Student: The target is a resolvase/invertase-type recombinase catalytic domain-containing protein from Nocardia.

Target sequence: MRFRPTAIGYLRSDISGLRQAWDESQIRGLASRRGFDFAKMIVLDGRTGKPPLAALKSTITRISASAVFVPSTAHFDGDTVPPALLNVVAVITIDPDNTYPRSDADPRR

Starting nanobody, numbered sequentially along the chain: QLQLVESGGGLVQAGGSMRLSCAASRNVRLTPMGWHRQAPGKQRELVAKIEGGGTNYADSVKGRFTISRDNTKNTVYLQMNSLKVEDTAVYYCAAVSARTFETYWGQGTQVTVSS

The predicted pose of the binder on its target:
């Protein structure tokens, strides 16, 4: 028996490139194996000029998600998980398989 | 190890109210938590969960039950109003670990609603 928290997936299409379908499949698969209710995949083109973080946070709030699954930290600016994102949700990468827990992180990150 | 202890259950008349508490042994401020229940002869089902800045409820309890938490006490609550005989069950508190999302369960507390 398992309590099932809510997950969303996130990737930048300009980073995944030709691997996008694979990356989405890996996200859904890991979320399922970890017992999450998977609600939505978010795909953004990082070349749009809008901050991807704002779109993520809006969706996280609307869905009440507990985790965001991403292929790797390369999908975030500066190859690092934004501290502002970790203030509201945990982040789980696929490769490497890492968990960045939700925190009271410094907002400057 | 995270430990969860439920309290507040008991006998109540239909139409009445009852508040369940779940005290956690560690800080759970950032942790998804929820309540499940198991009636005799039935499978355990989700009642309510609190996660990601919001709440979700089973349809059968919407408008009657409210989940909340008090982060200063590491405690999550289930306020149950307009209770029905069908709400009779053992109620279990659940949480996940912050790093692995492994599920931890309390021992349960009996709620009995009499007509």
């Amino acid at each position: 028996m398992r309590f099932r928290p809510t997950a969303i997936g996130y990737l930048r299409s300009d980073i995944s490139g030709l691997r996008q379908a694979w990356d989405e499949s890996q996200i859904r698969g890991l979320a399922s194996r970890r017992g999450f209710d998977f609600a939505k995949m978010i795909v953004l083109d990082g070349r749009t000029g809008k901050p991807p973080l704002a779109a993520l946070k809006s969706t996280i709030t609307r869905i009440s998600a507990s985790a965001v699954f991403v292929p790797s930290t390369a999908h975030f600016d500066g190859d690092t998980v934004p501290p502002a994102l970790l203030n509201v949700v945990a982040v789980i990468t696929i490769d490497p398989d890492n968990t960045y827990p939700r925190s009271d992180a410094d907002p400057r990150r | 190890q995270l430990q969860l202890v439920e309290s507040g259950g008991g006998l109540v008349q239909a139409g009445g109210s009852m508040r369940l508490s779940c005290a956690a042994s560690r800080n759970v401020r950032l942790t998804p938590m929820g309540w499940h229940r198991q009636a005799p002869g039935k499978q355990r089902e989700l009642v309510a969960k609190i996660e990601g800045g919001g709440t979700n409820y089973a349809d059968s309890v919407k408008g009657r039950f409210t989940i909340s938490r008090d982060n200063t006490k590491n405690t999550v609550y289930l306020q149950m109003n307009s209770l029905k005989v069908e709400d009779t069950a053992v109620y279990y508190c659940a949480a996940v670990s912050a790093r692995t999302f492994e599920t931890y369960w309390g021992q349960g507390t009996q709620v009995t609603v009499s007509s």

All structures and binding effects here are computed rather than measured, so they may be mistaken.

What happens with R29F and N56D in the binder?

Tutor: Predicted affinity is lower than for the starting design, which remains the current lead. Binder R29, in CDR1, forms a salt bridge with target D104. Phenylalanine has no charge to offer and finds no steady partner here, while position 56 in CDR2 has none before or after. The lost charge pair may explain the drop in this setting, though the two changes aren't separated.

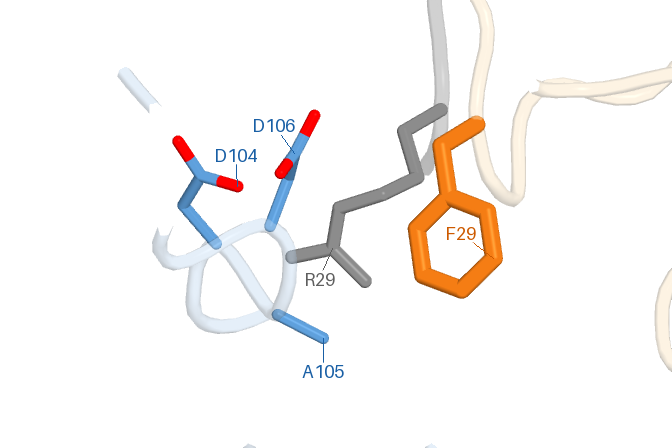
Binder change R29F, with the old side chain in gray, the new one in orange, and target D104, A105 and D106 in blue. In every panel, a dashed line is a polar contact in that particular model; the text follows the consensus of the predictions, so the two can differ.

Student: How about R29T, L30Y, K49S and T103V?

Tutor: This variant scores far below the current lead. It has no reliable modelled placement, so only the old contacts can guide us. Binder K49 lies against target F3, hydrogen-bonds to target T6 and the R4 backbone, and pairs with target D37. A short, neutral serine could hardly do all that, but the other three changes also alter contacting residues.

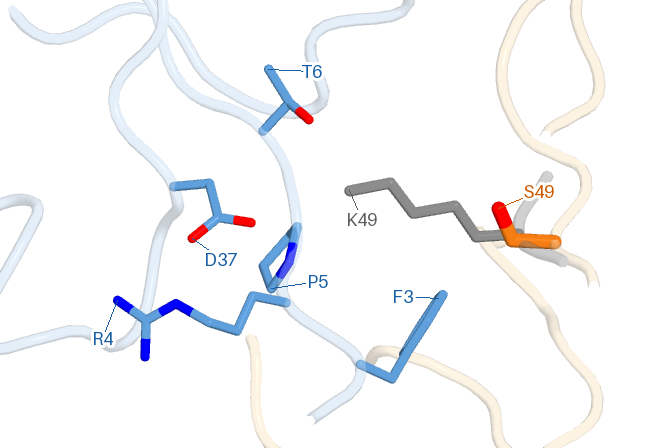
Binder change K49S beside target F3, R4, T6 and D37.

Student: And R29F paired with T31V?

Tutor: The pair is predicted to weaken binding. This time binder F29 rests against target A105, D106 and P107, in place of the salt bridge to D104. Neither threonine nor valine at binder position 31 holds a steady contact. In this design, the new packing apparently fails to repay what the changes cost.

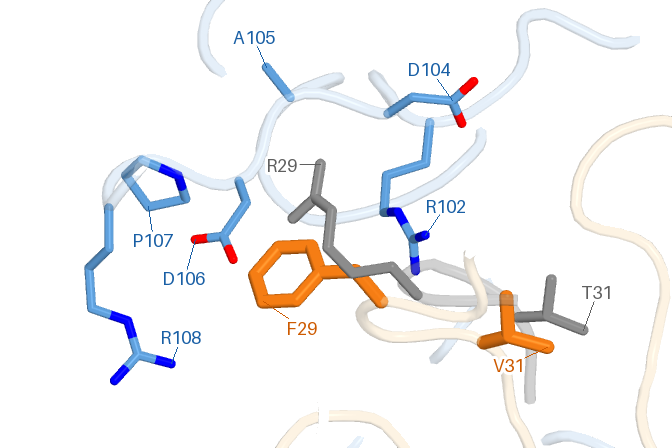
Binder changes R29F and T31V, with target D104, A105, D106 and P107.

Student: What do R29K, L30F, G52P and F101Y do?

Tutor: Predicted affinity is much lower, and no dependable arrangement of the complex emerges. In the current lead, F101 of CDR3 sits on a hydrophobic patch made of target F36, A90 and I92. Tyrosine would bring a polar hydroxyl there, while proline at binder position 52 would restrict the CDR2 backbone. Either could hurt, as could the CDR1 changes.

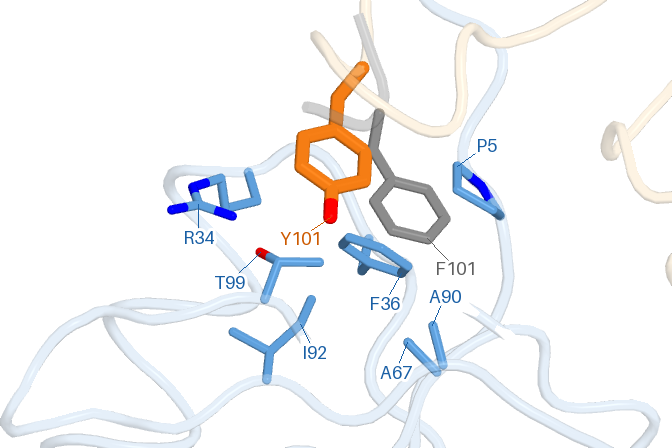
Binder change F101Y near target F36, A90 and I92.

Student: Suppose the changes are M33L, V96I, R99S and F101L.

Tutor: Together they are predicted to weaken binding greatly. Binder I96 keeps valine's contact with target F3 and adds P5, and binder L101 still meets target F36, A90 and I92, plus T99. Binder positions 33 and 99 stay peripheral. Binder T103 loses its hydrogen bond to the target F3 backbone, but otherwise the contacts do little to explain so large a drop.

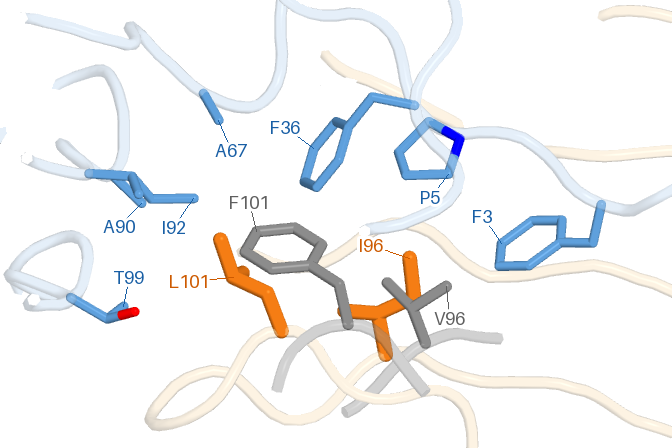
Binder changes F101L and V96I, with target F3, P5, F36, A90 and I92.

Student: What about M33V, E51T, A98F and T103A?

Tutor: That set scores far below the current lead, and its position on the target is uncertain. Binder E51 normally hydrogen-bonds to target S66 and to both the side chain and backbone of target T6. Threonine is probably too short to rebuild this network. Binder T103, which touches target F3, is also trimmed, so no single change can take the blame.

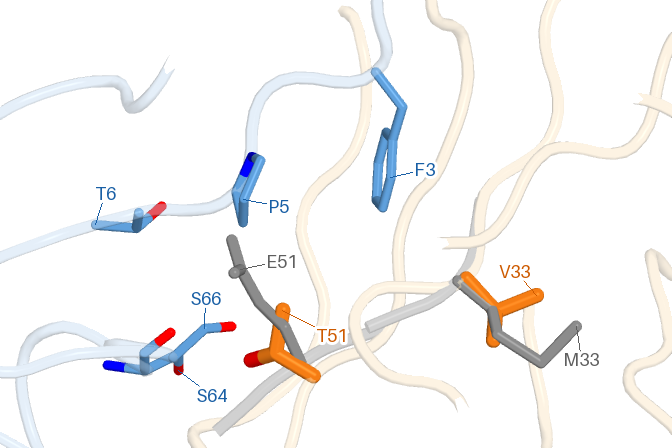
Binder changes E51T and M33V, laid onto the earlier design's pose, with target F3, T6 and S66.

Student: How do L30F and G54N fare?

Tutor: They lower predicted affinity. Binder position 30 keeps target R102 and trades S103 for D104. Binder N54 hydrogen-bonds to the target I63 backbone and leans on S64, which glycine only grazed. However, the nanobody shifts, losing its salt bridge to target D104 and some packing on target F3 and P5. The new contacts seem to come at the expense of existing ones.

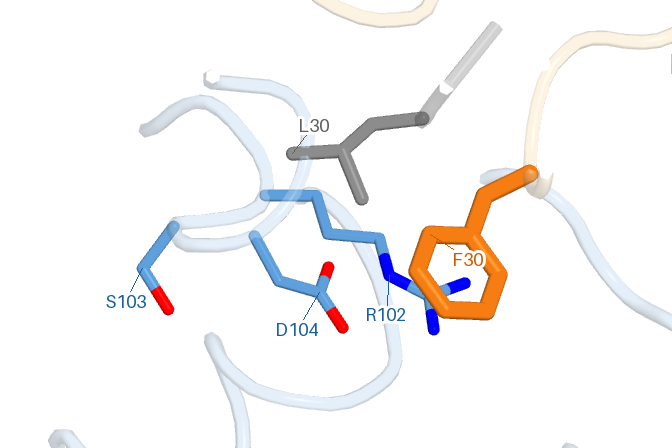
Binder change L30F beside target R102, S103 and D104.

Student: And R99S with F101L, just those two?

Tutor: Predicted affinity is far lower. Binder position 99 hardly engages the target with either side chain. Binder L101 keeps target F36 and I92 but loses A90, and binder T103 again loses its bond to the target F3 backbone. The likelier cause is that leucine fills the patch less well than a broad aromatic ring, although removing the arginine could matter too.

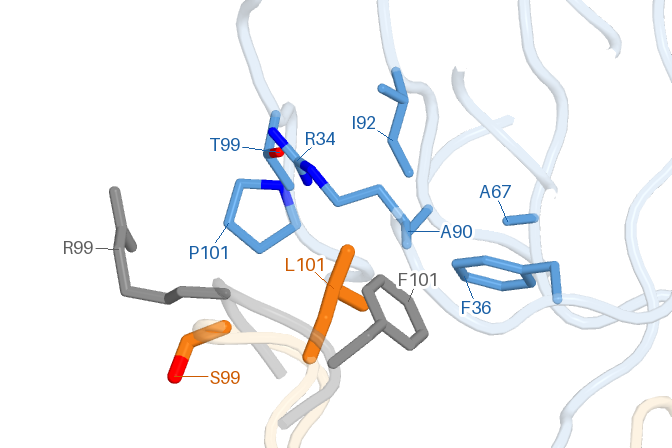
Binder changes F101L and R99S, with target F36, A90, I92 and P101.

Student: What comes of V96M and F101W?

Tutor: Predicted affinity is about the same, so the current lead stays. Binder M96 leaves target F3 for P5, G35 and F36. Binder W101 keeps target F36 and I92, gives up A90, reaches R34 and T99, and uses its backbone to hydrogen-bond with target R2. This surface seems to accept a larger aromatic ring, at least alongside methionine, without rewarding it.

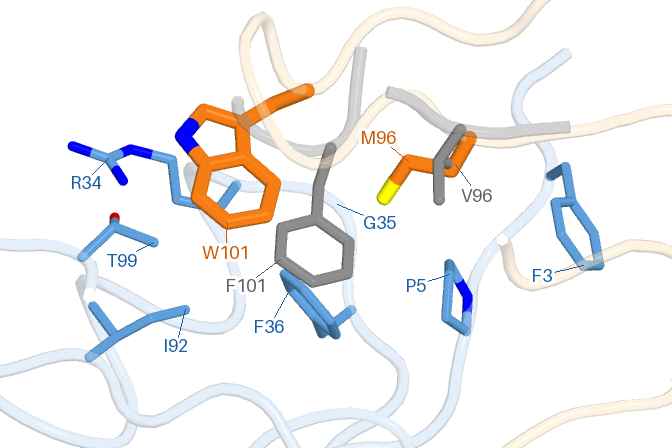
Binder changes F101W and V96M, with target P5, R34, F36 and I92.

Student: Where does a variant with L30E and A98L land?

Tutor: It scores roughly level with the current lead and isn't kept. Binder L30 touched target R102 and S103, whereas glutamate concentrates on R102 and forms a salt bridge. Binder L98 gains contact with target F36, but binder F101 loses target A90. The gains and losses may cancel, and exposed charge pairs often add little because water already solvates them well.

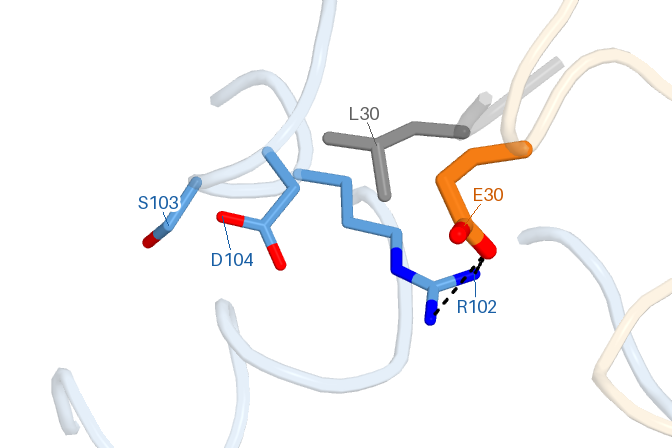
Binder change L30E near target R102, S103 and D104.

Student: Take L30Y, E51D, T55V and T103P.

Tutor: These are predicted to weaken binding sharply, leaving no trustworthy picture of the new contacts. Aspartate keeps the charge of binder E51 but is a carbon shorter, so it may fall short of target T6 and S66. Proline at binder position 103 removes both a hydroxyl and a backbone NH next to target F3. With four changes, these remain guesses.

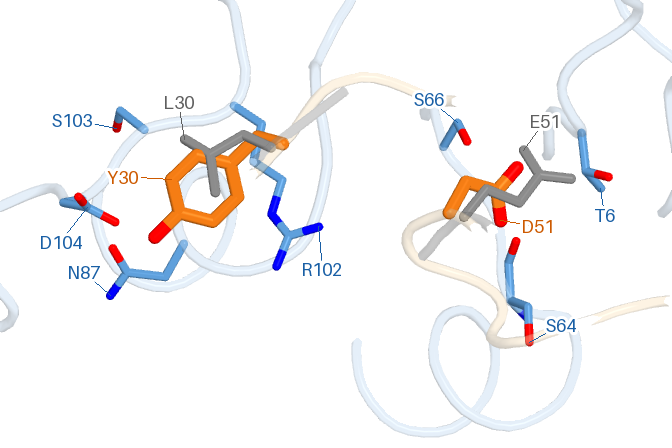
Binder changes E51D and L30Y, laid onto the earlier design's pose, with target T6, S66 and R102.

Student: What about R29E, L30W, G34M and F101L?

Tutor: The variant scores far below the current lead and settles into no clear placement. Glutamate at binder position 29 would put a negative charge near target D104, the arginine's former partner. Methionine adds bulk where binder G34 just brushes target F3, and the binder's ring against target F36, A90 and I92 is gone. Several penalties may be adding up.

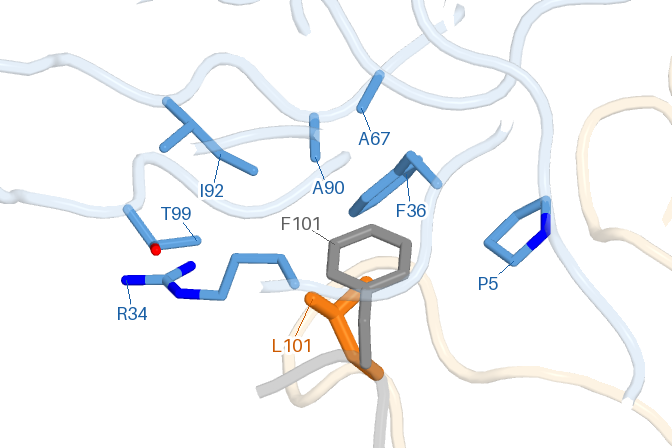
Binder change F101L beside target F36, A90 and I92.

Student: And G34V with K49V?

Tutor: Predicted affinity is much lower, and the model cannot place the nanobody with any certainty. Both binder positions border target F3. Valine at 34 may crowd that ring, while valine at 49 can supply neither lysine's hydrogen bonds nor its salt bridge to target D37. Nearness to an aromatic residue doesn't ensure that hydrophobic side chains will fit.

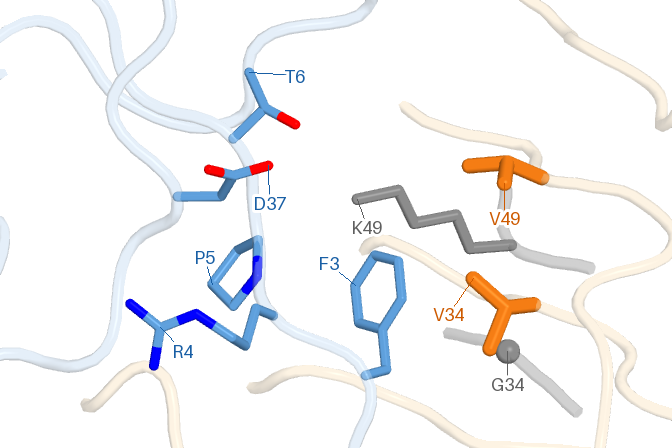
Binder changes K49V and G34V, with target F3, R4, T6 and D37.

Student: How does the combination L30F, G54T, R99S and F101L do?

Tutor: It scores far below the current lead, with no credible bound structure to inspect. It includes R99S and F101L, already very costly as a pair, so poorer packing on target F36, A90 and I92 is a reasonable suspect. The changes near target R102 and S64 bring no rescue.

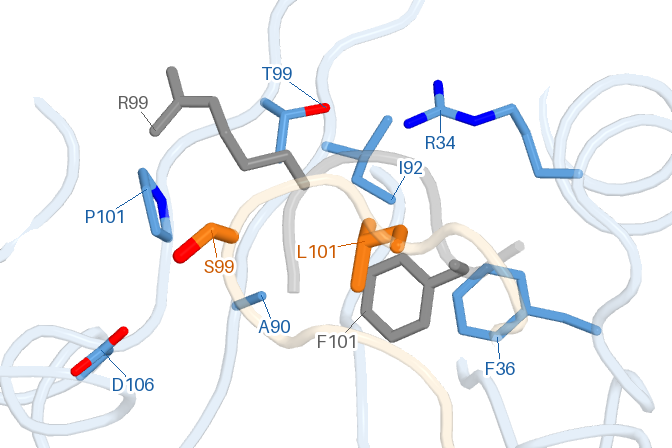
Binder changes F101L and R99S near target F36, A90, I92 and P101.

Student: What happens with P32L and V96T?

Tutor: Predicted affinity is much higher, and this variant becomes the current lead. Binder P32 touched target F3 and P5, and leucine covers R4 as well. Binder T96 only skims target F3 and P5, where valine pressed against F3.

The nanobody also shifts. Its T31 gains a hydrogen bond to target S66, and its R29 settles against target D104 and A105. Meanwhile, binder L30 leaves target R102 and S103, and binder K49 loses its bond to the target R4 backbone. Leucine's reach and freer backbone may let CDR1 fit better, but the gain belongs to the pair.

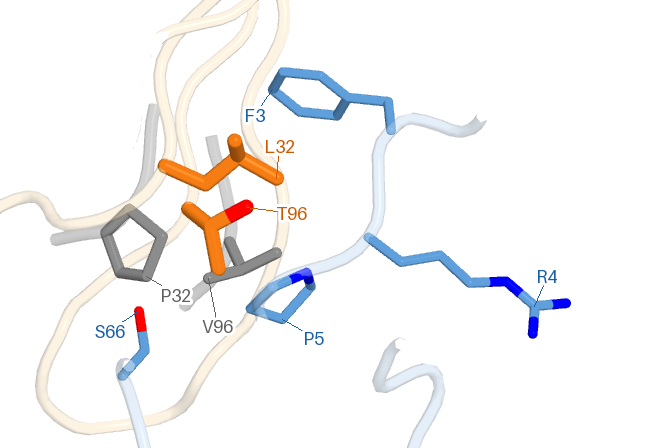
Binder changes P32L and V96T, with target F3, R4, P5 and S66.

Student: On that background, what do V28I and R29F do?

Tutor: They leave predicted affinity essentially unchanged and aren't carried forward. Binder F29 lies against target D104 and A105 as arginine did, but without the salt bridge or the backbone hydrogen bond to A105. Binder position 28 goes from marginal contact to nothing steady. R29F accompanied losses on the starting design, so the charge seems less important in the shifted arrangement.

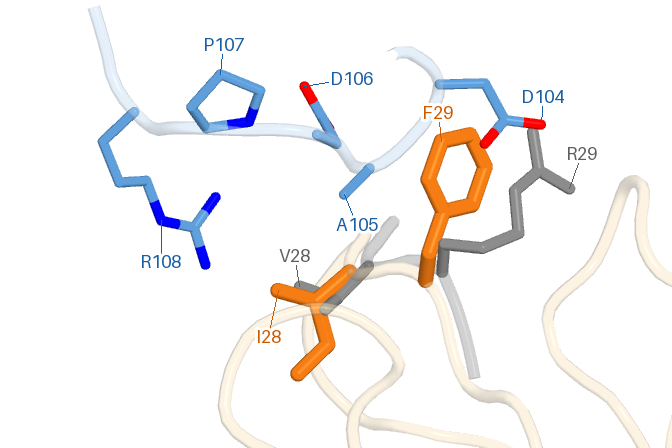
Binder changes R29F and V28I near target D104, A105 and P107.

Student: What about L32F, K49Y, G54Y and T96F?

Tutor: They are predicted to weaken binding severely, and no convincing complex results. In the current lead, binder L32 and K49 fit against the target's N-terminal stretch around F3, with binder T96 close by, and the backbone of binder G54 bonds to target S64. Four added aromatic rings probably overfill these spaces.

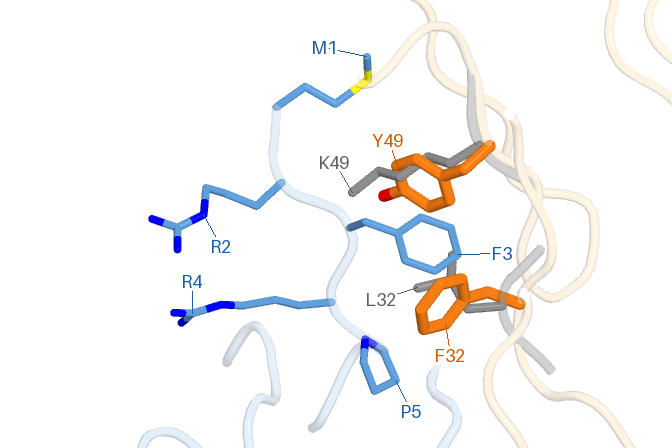
Binder changes K49Y and L32F, laid onto the earlier design's pose, with target M1 through P5.

Student: And R29F, G53T, N56D and S97T?

Tutor: This variant scores above the current lead and replaces it. Binder F29 gives up target D104, rests on target R102 and A105, and retains the backbone-to-backbone hydrogen bond with A105. An aromatic ring can pair favorably with arginine, which may help. Binder A98 also gains target R102, while binder R99 loses target A105.

As before, binder position 53 bonds through its backbone to target S64, position 56 touches target M1, and position 97 has no steady partner. Since earlier variants with R29F brought no gain, phenylalanine alone can't be credited.

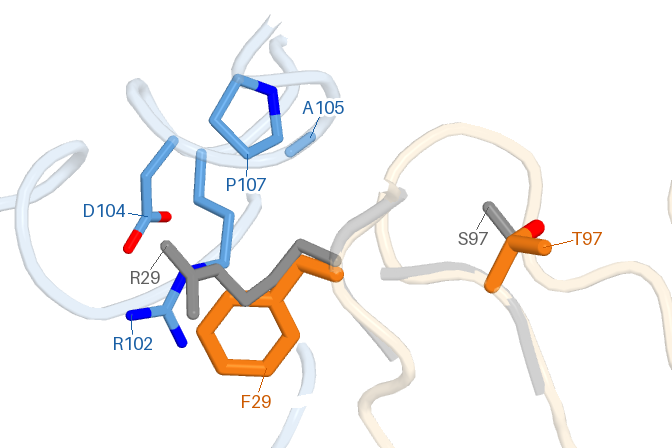
Binder changes R29F and S97T, with target R102, D104, A105 and P107.

Student: Which design is best overall?

Tutor: That one, carrying R29F, P32L, G53T, N56D, V96T and S97T. Its predicted affinity is far higher than the starting design's, and its interface is modelled with confidence.

Final sequence: QLQLVESGGGLVQAGGSMRLSCAASRNVFLTLMGWHRQAPGKQRELVAKIEGTGTDYADSVKGRFTISRDNTKNTVYLQMNSLKVEDTAVYYCAATTARTFETYWGQGTQVTVSS

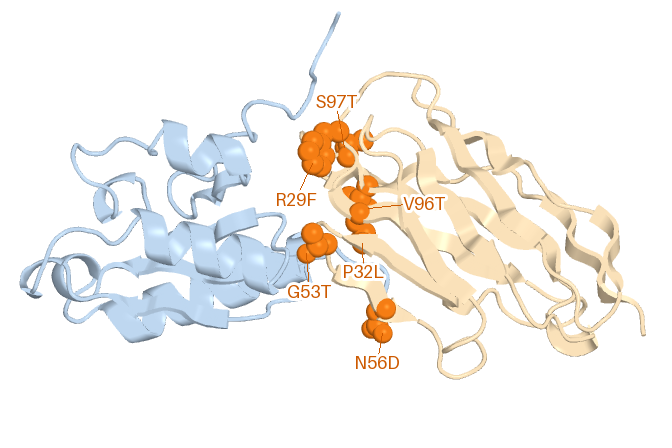
The whole final complex, with the target in pale blue, the binder in pale orange, and side chains that differ from the start as orange spheres.

Student: So what does this target want from a binder?

Tutor: The predictions favor a close fit around the target's N-terminal stretch, especially F3. Binder L32, H36, L46, K49, A94 and T103 all meet that residue, so the framework contributes alongside the CDRs. The largest gain comes with a hydrophobic leucine at binder position 32 paired with a small, polar threonine at 96.

They also favor long polar side chains in CDR2. Binder K49 lies along target M1 and F3 and bonds to the R2 backbone, while binder E51 bonds to target T6 and S66. Binder T31 adds a bond to target S66, and the binder backbone at 53 and 54 holds target S64.

At binder position 101, the predictions favor a hydrophobic aromatic ring against target F36 and its neighbors: phenylalanine, or tryptophan in the company of M96. Binder position 29 depends on context, with arginine suiting target D104 in the starting arrangement and phenylalanine fitting target R102 and A105 in the final one.

The combinations to avoid are those that put leucine at binder position 101, replace binder K49 or E51, enlarge binder G34, or crowd target F3 with new rings. Each of these warnings comes from variants with several changes, so it is firmer for the combination than for any single residue.